The target is a DDE Tnp4 domain-containing protein from Daphnia, and the sequence used here may be just one domain of it. The site combines a helix, a neighbouring strand and the loops around them. The binder is a nanobody, numbered sequentially along its chain, as is the target. Every structure and binding effect below is a computed estimate that experiments would have to confirm.

Target sequence: MPMCFRRHYQNTVSIMDCFETQIQIPHDRNDQAATYSTYKSRNTVKYLISATPNGTINFISKGYAGRKSDQFIVRHSGYIENLKPGDEVLADKGFEVAEEIGLRGAKLTTPAFKRAAQLTQLETEISRQVSNVRIHIEREIGCMRMKFDIMRGPVIMSNLNTFQDNVCFYDKIVAVCCILSNLNPSIIPFE

Starting nanobody: QVQLQESGGGLVQAGGSLRLSCAASGNTFSNYLMGWYRQAPGKERELVASIASSGRTYYADSVKGRFTISRDNAKNTVYLQMNSLKPEDTAVYYCAANPVLRGGGGIPIIDGNRYWGQGTQVTVSS

Predicted structure:
Amino acid sequence: MPMCFRRHYQNTVSIMDCFETQIQIPHDRNDQAATYSTYKSRNTVKYLISATPNGTINFISKGYAGRKSDQFIVRHSGYIENLKPGDEVLADKGFEVAEEIGLRGAKLTTPAFKRAAQLTQLETEISRQVSNVRIHIEREIGCMRMKFDIMRGPVIMSNLNTFQDNVCFYDKIVAVCCILSNLNPSIIPFE
Amino acid sequence: QVQLQESGGGLVQAGGSLRLSCAASGNTFSNYLMGWYRQAPGKERELVASIASSGRTYYADSVKGRFTISRDNAKNTVYLQMNSLKPEDTAVYYCAANPVLRGGGGIPIIDGNRYWGQGTQVTVSS
């Protein structure tokens, strides 16, 4: 079950990204294949996270098998259903969900790259701003990993029981770590 | 820049139907995500329905099964067919356009501006 921490009365700017945690290699061969991440070259569990520019985490998904695409997770995690008209989502260009986000009245802003011959000056500045904000969410994830050993993995199989069908124990650990990160402003280095 | 003009509003009895139209100026209509919003007196403007350039749609729970959004790219027009109207549907209805563009390499076009029409009044009497 995803966790959503957003305030309901304001348009929100948030950055979304996925992160992966290594898991012990499952005994079942179908689970081995499903959790293998070619990007990380190992078996993983994958989470969708979003945060405001000042580092407040406002969404964390349940765990997904590492082979699932970022697009799949955005579409199925409940993230889009929590968006309200006027919300702005910043994301890496590896997410192709602009239409789904736009259908909810929200906007998806991603870094521009080569599109014709050359980016405009405005497009270049927006891409720089999005890239800078995206770096901040990666640092937020990194800060959680520094603070909470269990966020580093490998995750033992007993913590992944009911993993693909339901919320598993590790999902609860991840959610608690997000909550604790929000309560400890000294972990968040940006305004 | 896009200019939007709504039409088709009016007074209708409960259970009746209306069809709203929104004509867009500009040659890039087929690239826009189009939506219908409504605002009743004393309430916040709310999204009613939206339609992407791909044809995918979204409907608010309050109108699902009763309203249908569609688009005609040849006429640069989006429509909202409103059936089984209720007094609660009484509002000013606004057309909105949001440029959501993807280039050949998946290049996103960032446009923070949503364009609005002037609105058309829909009144449903009991």
């Amino acid at each position: 079950m995803p966790m959503c921490f957003r305030r309901h009365y304001q348009n929100t700017v948030s950055i979304m990204d996925c992160f992966e945690t290594q898991i012990q290699i499952p005994h079942d061969r179908n689970d081995q294949a499903a959790t293998y991440s070619t990007y990380k070259s190992r078996n993983t569990v994958k989470y969708l996270i979003s945060a405001t520019p000042n580092g407040t985490i406002n969404f964390i998904s349940k765990g997904y098998a590492g082979r699932k695409s970022d697009q799949f997770i955005v579409r199925h995690s409940g993230y889009i259903e929590n968006l309200k008209p006027g919300d702005e989502v910043l994301a890496d260009k590896g997410f192709e969900v602009a239409e789904e986000i736009g259908l909810r009245g929200a906007k998806l802003t991603t870094p521009a790259f080569k599109r014709a011959a050359q980016l405009t000056q405005l497009e270049t500045e927006i891409s720089r701003q999005v890239s800078n904000v995206r770096i901040h969410i990666e640092r937020e994830i990194g800060c959680m990993r520094m603070k909470f050993d269990i966020m580093r993995g490998p995750v033992i199989m007993s913590n992944l029981n009911t993993f693909q069908d339901n919320v598993c124990f590790y999902d609860k650990i991840v959610a608690v770590c997000c909550i604790l990160s929000n309560l400890n402003p000294s972990i968040i280095p940006f305004e | 820049q896009v200019q939007l003009q709504e039409s088709g509003g009016g007074l209708v009895q409960a259970g009746g139907s209306l069809r709203l139209s929104c004509a867009a100026s500009g040659n890039t209509f087929s690239n826009y995500l189009m939506g219908w919003y409504r605002q009743a007196p004393g309430k916040e403007r709310e999204l009613v329905a939206s339609i992407a350039s791909s044809g995918r749609t979204y409907y608010a729970d309050s109108v699902k099964g009763r309203f249908t959004i569609s688009r005609d790219n040849a006429k640069n027009t989006v429509y909202l067919q409103m059936n089984s109207l209720k007094p609660e549907d009484t509002a000013v209805y606004y057309c909105a356009a949001n440029p959501v563009l993807r280039g050949g390499g998946g290049i996103p076009i960032i446009d923070g501006n949503r364009y609005w029409g002037q609105g058309t009044q829909v009144t449903v009497s009991s």

At the start, the binder's CDR2 lies along the helix. Its S50 hydrogen-bonds to the backbone of target L103, S54 hydrogen-bonds to target E99, and R56 forms salt bridges with target E99 and E100. Binder L33, A52 and Y58 surround the same leucine, while framework residues Y37 and L47 meet target P85. CDR3 reaches target G105, P111, A112, F113 and I126. Each trial alters the running best, and substitutions always refer to the binder.

## Trial 1: G104R

With G104R in CDR3, the nanobody is predicted to bind better. The glycine has no steady partner, whereas the arginine rests against target F113. The pose also shifts. Binder I110 leaves target I126 for A98 and G102 and pairs its backbone with target L108, while binder P108 loses target A112 and binder R114 loses its bond to target G105. The benefit may owe as much to this repositioning as to the arginine's own contact. G104R enters the running best.

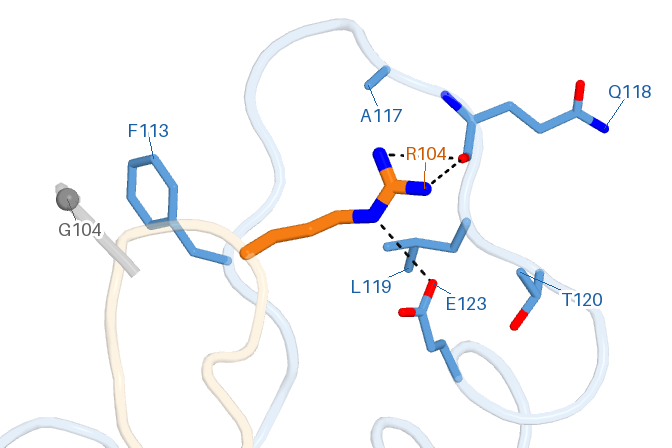
G104R near target F113, Q118 and E123, with the old binder laid onto the new pose; in all close-ups the old side chain is gray, the new one orange and target residues blue. Here and below, any dashes link polar atoms that lie close in one sampled model; the text follows the consensus of the predictions, so the two can differ.

## Trial 2: R56Y + G105K + D111W

This combination is expected to hurt greatly, and the complex cannot be modelled reliably. In CDR2, tyrosine cannot reproduce R56's salt bridges with target E99 and E100, although it removes a positive charge near target R75. The CDR3 substitutions add bulk where there was little or no contact. Any of them could be responsible, and none is kept.

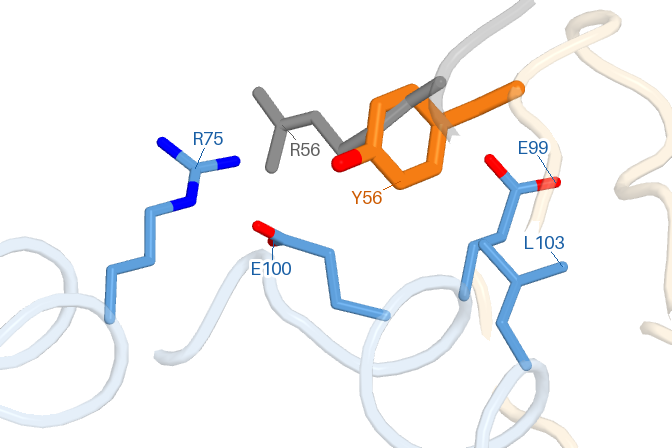
R56Y beside target R75, E99, E100 and L103.

## Trial 3: A52K + I107T

The variant carrying A52K + I107T is predicted to bind far worse, with no dependable placement on the target. Binder A52 in CDR2 sits against target E99, so lysine offers a complementary charge but may not have room. CDR3's I107 only grazes the target beforehand. Their effects cannot be separated, and both are dropped.

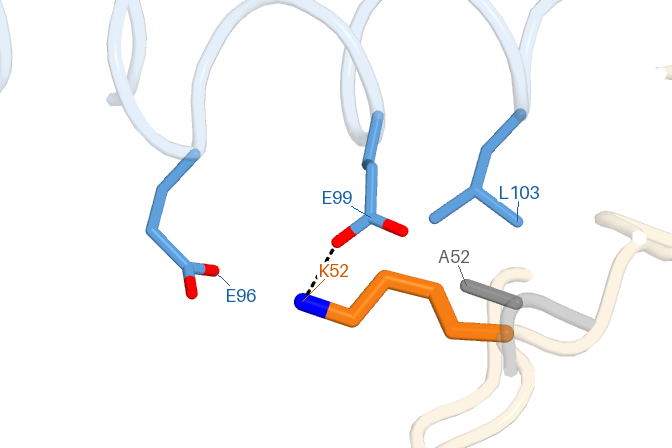
A52K with target E96, E99 and L103.

## Trial 4: G103S + I107M + P108I

Together, these CDR3 substitutions are expected to help. Binder S103 hydrogen-bonds to target E123, where glycine had no steady contact. Flexible M107 settles against target P111, A112, E123 and I126, replacing an isoleucine that hardly engaged. Binder I108 meets target A98 and bonds through its backbone to target T110; unlike proline, it has a backbone NH to donate. Binder G105 also gains backbone hydrogen bonds to target F113 and E123. The credit belongs to the set, which joins the running best.

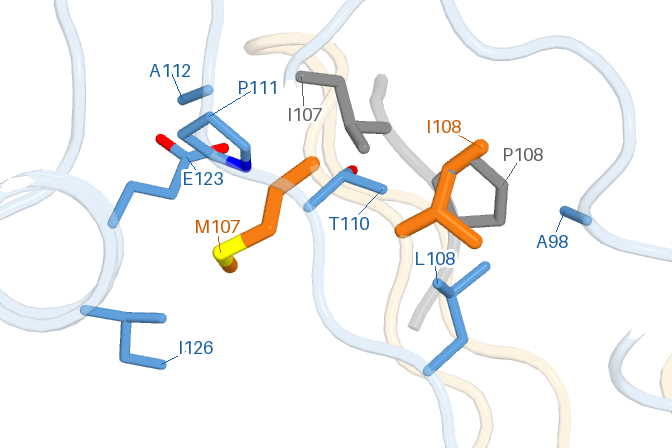
I107M and P108I among target A98, T110, P111, A112, E123 and I126, with the old binder laid onto the new pose.

## Trial 5: S54F

S54F leaves predicted binding about the same. Phenylalanine gives up this CDR2 serine's hydrogen bond to target E99. Binder R56 also loses its salt bridge to that glutamate, and binder L33 loses target L103. However, binder R102 now pairs with E99, which may compensate. The running best keeps serine.

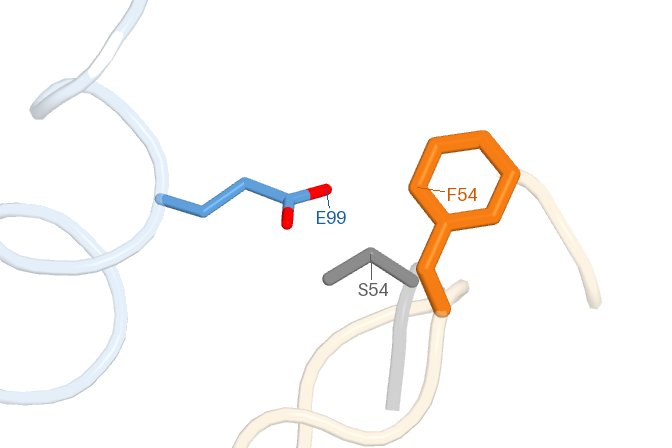
S54F next to target E99.

## Trial 6: T57Y + D111E

The design with T57Y + D111E is predicted to bind better. Direct contacts do not explain why: CDR2 position 57 only brushes target L103, and CDR3 position 111 only brushes target K107, both before and after. Elsewhere, binder N98 gains hydrogen bonds to the backbone of target G102 and A106, suggesting an indirect adjustment of the loops. Both substitutions are carried forward.

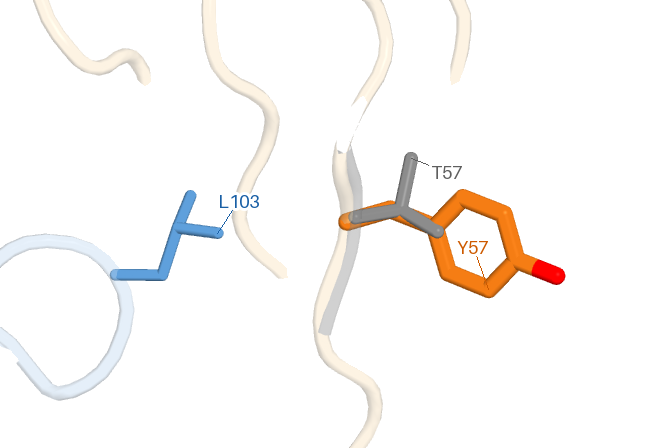
T57Y next to target L103.

## Trial 7: M107G + I108L

M107G + I108L is expected to hurt badly. Glycine removes the methionine side chain lying across target P111, A112, E123 and I126. Leucine keeps neither the isoleucine's contact with target A98 nor its backbone bonds to target T110. Binder G105 also loses its bond to target E123, and binder N98 its bond to target A106. CDR3 appears to loosen as a unit, and the running best stands.

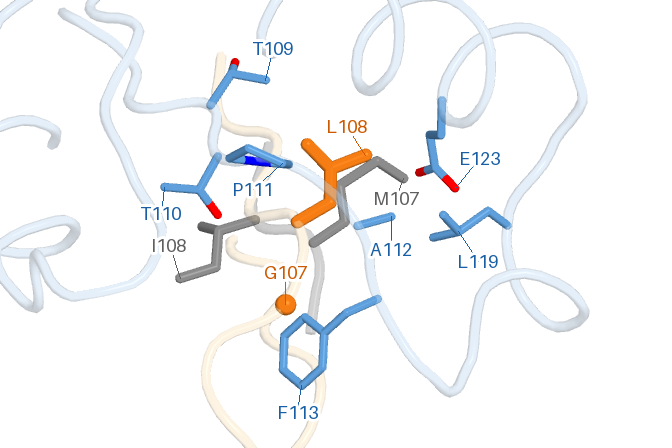
M107G and I108L near target T110, P111, A112, F113 and E123.

## Trial 8: G106V

On its own, G106V in CDR3 is predicted to bind worse. Valine gains a backbone hydrogen bond with target F113, and binder R104 engages target Q118 and E123. In exchange, binder G105 loses its bonds to F113 and E123, and binder R56 moves from target L103 toward E99. A branched residue may restrict a backbone shape that glycine allows, so new contacts need not mean a better fit. Glycine stays.

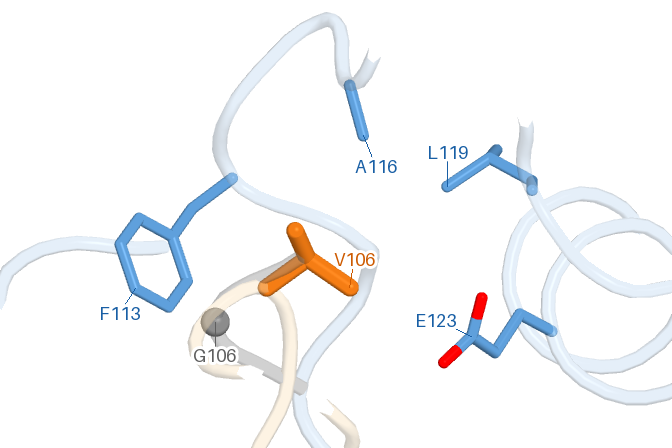
G106V with target F113, A116, L119 and E123.

## Trial 9: S54K + R56L

This CDR2 pair is expected to make little difference. Lysine finds no steady partner despite the acidic target E99 nearby, and leucine gives up R56's salt bridges. As in trial 5, binder R102 pairs with E99, and here binder L33 also contacts it. That compensation, perhaps with less repulsion from target R75, could explain the tolerance. Neither substitution is adopted.

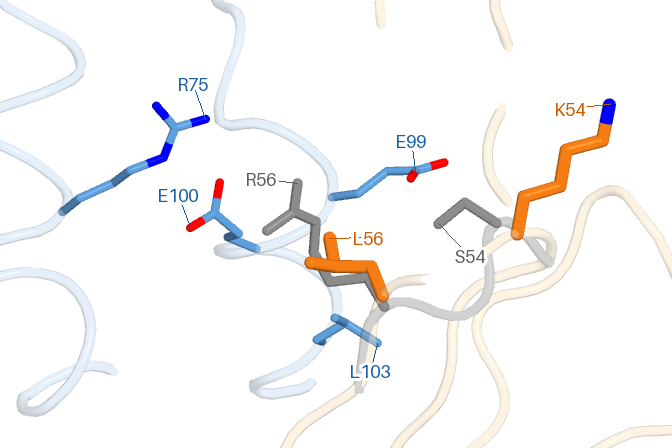
S54K and R56L beside target R75, E99, E100 and L103.

## Trial 10: S54N + Y57T + N98L

Much worse binding is predicted for S54N + Y57T + N98L, and its placement is uncertain. At CDR3 position 98, leucine cannot make asparagine's side-chain hydrogen bonds to the backbone of target G102 and A106. That is a plausible cause, given the tolerance of CDR2 position 54, but Y57T also undoes part of trial 6. The running best is unchanged.

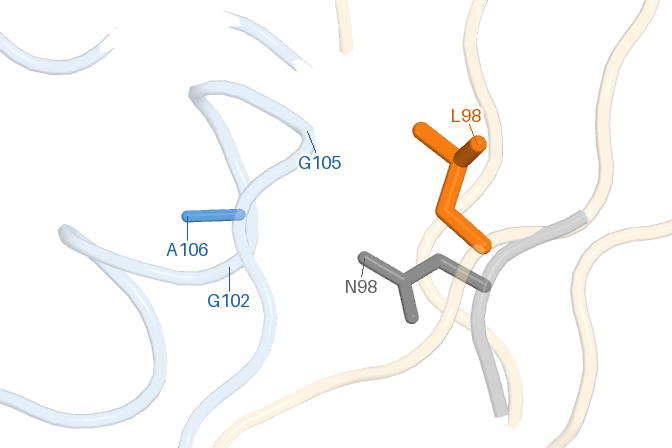
N98L near target G102, G105 and A106, with the variant laid onto the earlier design's pose.

## Trial 11: S50F + I108S

These two substitutions are expected to hurt severely, leaving no trustworthy model of the complex. Phenylalanine replaces the small CDR2 serine that bonds to the backbone of target L103. In CDR3, serine removes the hydrophobic side chain that meets target A98. Both parts of the interface are disturbed at once, so neither can be singled out. The pair is discarded.

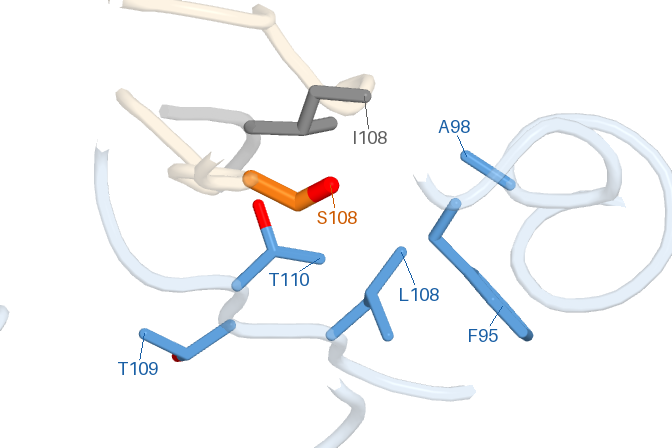
I108S among target F95, A98, L108 and T110, with the variant laid onto the earlier design's pose.

## Trial 12: I108S + I109S + G112S

With these serines in CDR3, the nanobody is predicted to bind far worse. Binder S108 loses the close contact with target A98 and the bonds to target T110, while position 109 remains marginal. Binder S112 gains a hydrogen bond to the backbone of target G105, but binder N98 loses its own bonds. Small polar groups seem a poor exchange for hydrophobic bulk here, and none is retained.

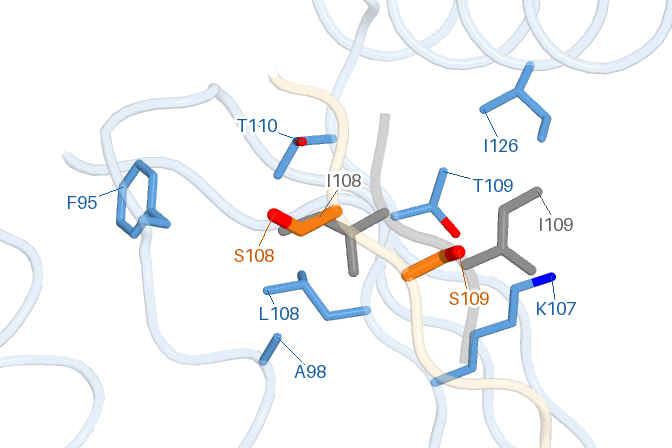
I108S and I109S near target F95, A98, L108, T109, T110 and I126.

## Trial 13: G105M + I108L + E111W

This CDR3 trio is expected to hurt greatly, and no convincing bound arrangement emerges. Methionine adds bulk where binder G105 brings its backbone close to target F113 and E123. Leucine changes the branching of the side chain facing target A98, and tryptophan replaces a glutamate near target K107. The cause is unresolved, and the running best stays.

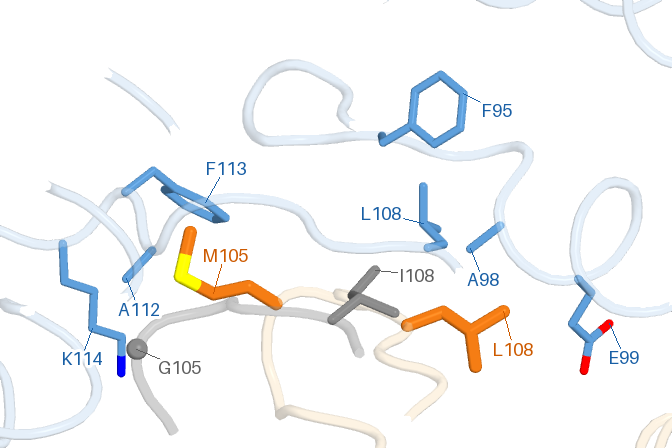
G105M and I108L with target F95, A98, A112 and F113, the variant laid onto the earlier design's pose.

## Trial 14: S50Y

S50Y alone is predicted to bind far worse, with no reliable pose. The CDR2 serine nestles against target L103 and bonds to its backbone. Tyrosine also has a hydroxyl, but holds it at the end of a large ring that probably cannot fit. Serine is kept.

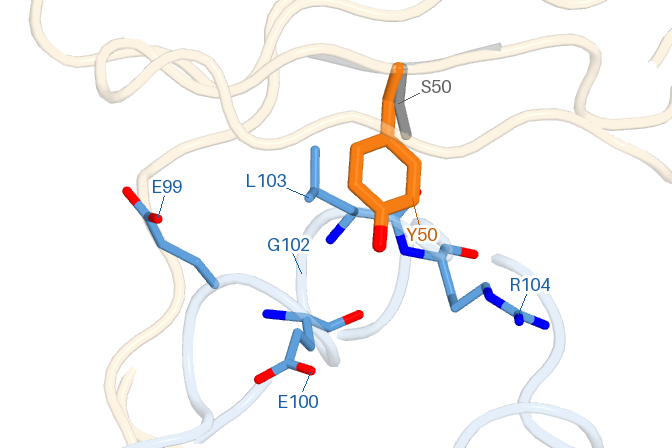
S50Y beside target E99, G102, L103 and R104, with the variant laid onto the earlier design's pose.

## Trial 15: S50L

S50L is likewise expected to hurt badly, and the binder cannot be placed with confidence. Leucine might seem a natural partner for target L103, yet it is bulkier than serine and has no hydroxyl for the backbone bond. Crowding would explain both this result and the tyrosine one. The substitution is dropped.

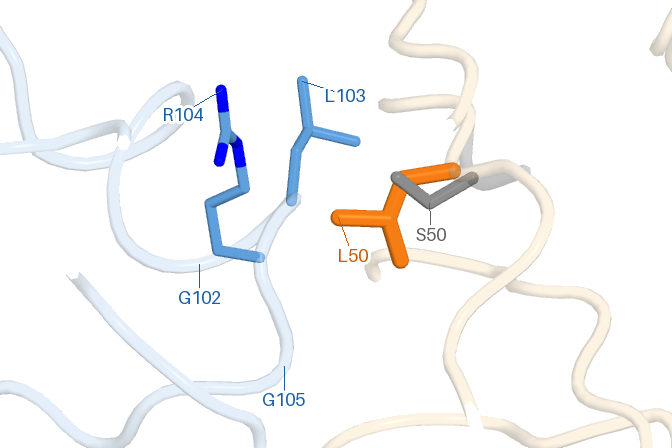
S50L beside target G102, L103, R104 and G105, with the variant laid onto the earlier design's pose.

## Trial 16: S50I + G112K

The S50I + G112K variant is predicted to bind much worse and has no settled position. Isoleucine again puts bulk against target L103, while the CDR3 lysine may bring a like charge toward target K107. The single substitutions at position 50 make isoleucine the likelier cause, without clearing lysine. Neither is kept.

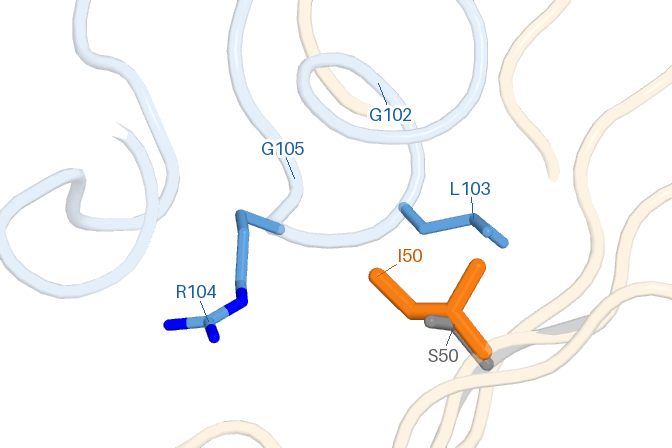
S50I beside target G102, L103, R104 and G105, with the variant laid onto the earlier design's pose.

## Trial 17: I51M + R104Y + M107S

Taken together, these substitutions are expected to hurt. CDR2 position 51 remains peripheral. In CDR3, Y104 bonds through its backbone to target E123, and S107 bonds to the backbone of target T110 and A112. However, methionine's broad contact disappears, and binder N98 loses its bond to target G102. The new polar contacts apparently fail to make up for this, so the running best is retained.

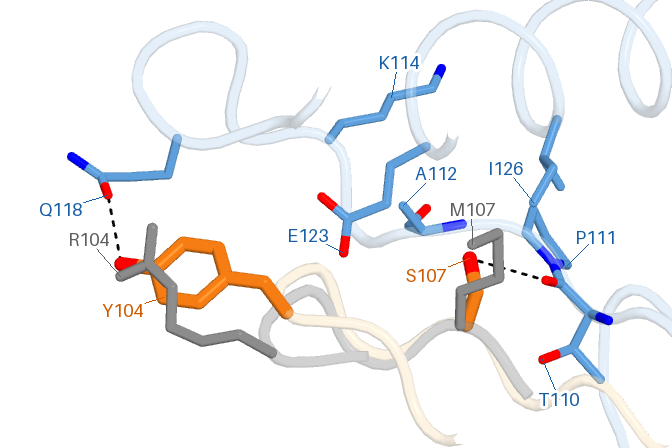
R104Y and M107S among target T110, P111, A112, Q118, E123 and I126.

## The resulting design

The overall best comes from trial 6 and carries T57Y + G103S + G104R + I107M + P108I + D111E. It is predicted to bind far better than the starting nanobody, with a confidently modelled interface.

Final sequence: QVQLQESGGGLVQAGGSLRLSCAASGNTFSNYLMGWYRQAPGKERELVASIASSGRYYYADSVKGRFTISRDNAKNTVYLQMNSLKPEDTAVYYCAANPVLRSRGGMIIIEGNRYWGQGTQVTVSS

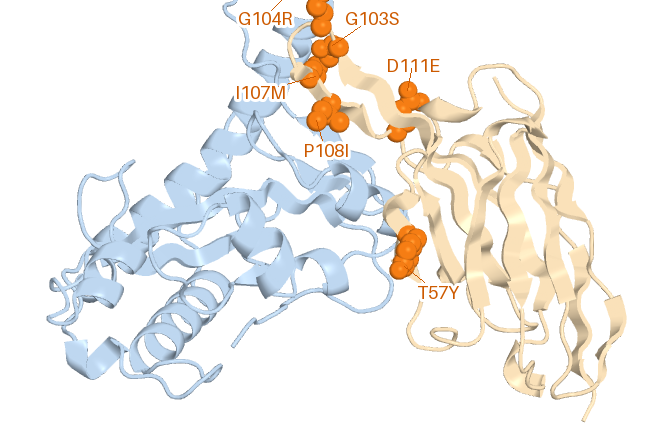
The final complex, with the target pale blue, the binder pale orange and the side chains that differ from the start as orange spheres.

## What the predictions favor

Against the target helix, the predictions favor a small hydrogen-bonding side chain at binder position 50, where every bulkier replacement tried fares far worse. Binder L33, A52 and Y58 supply the surrounding contacts. Target E99 appears to want a positive partner, but either binder R56 or R102 can serve, and position 54 is permissive.

In CDR3, the favored pattern combines hydrophobic contact with backbone pairing. Binder I108 and I110 cover target A98 and bond to the strand at target T110 and L108, while binder M107 spans target P111, A112 and I126. Polar N98 and S103 on the binder suit the exposed target backbone and target E123, respectively. Binder R104 is predicted to improve on glycine, perhaps by repositioning the loop. Apart from position 104, these preferences are inferred from contacts and combined substitutions.

The predictions argue for keeping glycine at binder position 106, and less certainly at 105. They argue against adding bulk at position 50, or trading the hydrophobic side chains at 107 and 108 for small ones, even when new hydrogen bonds appear.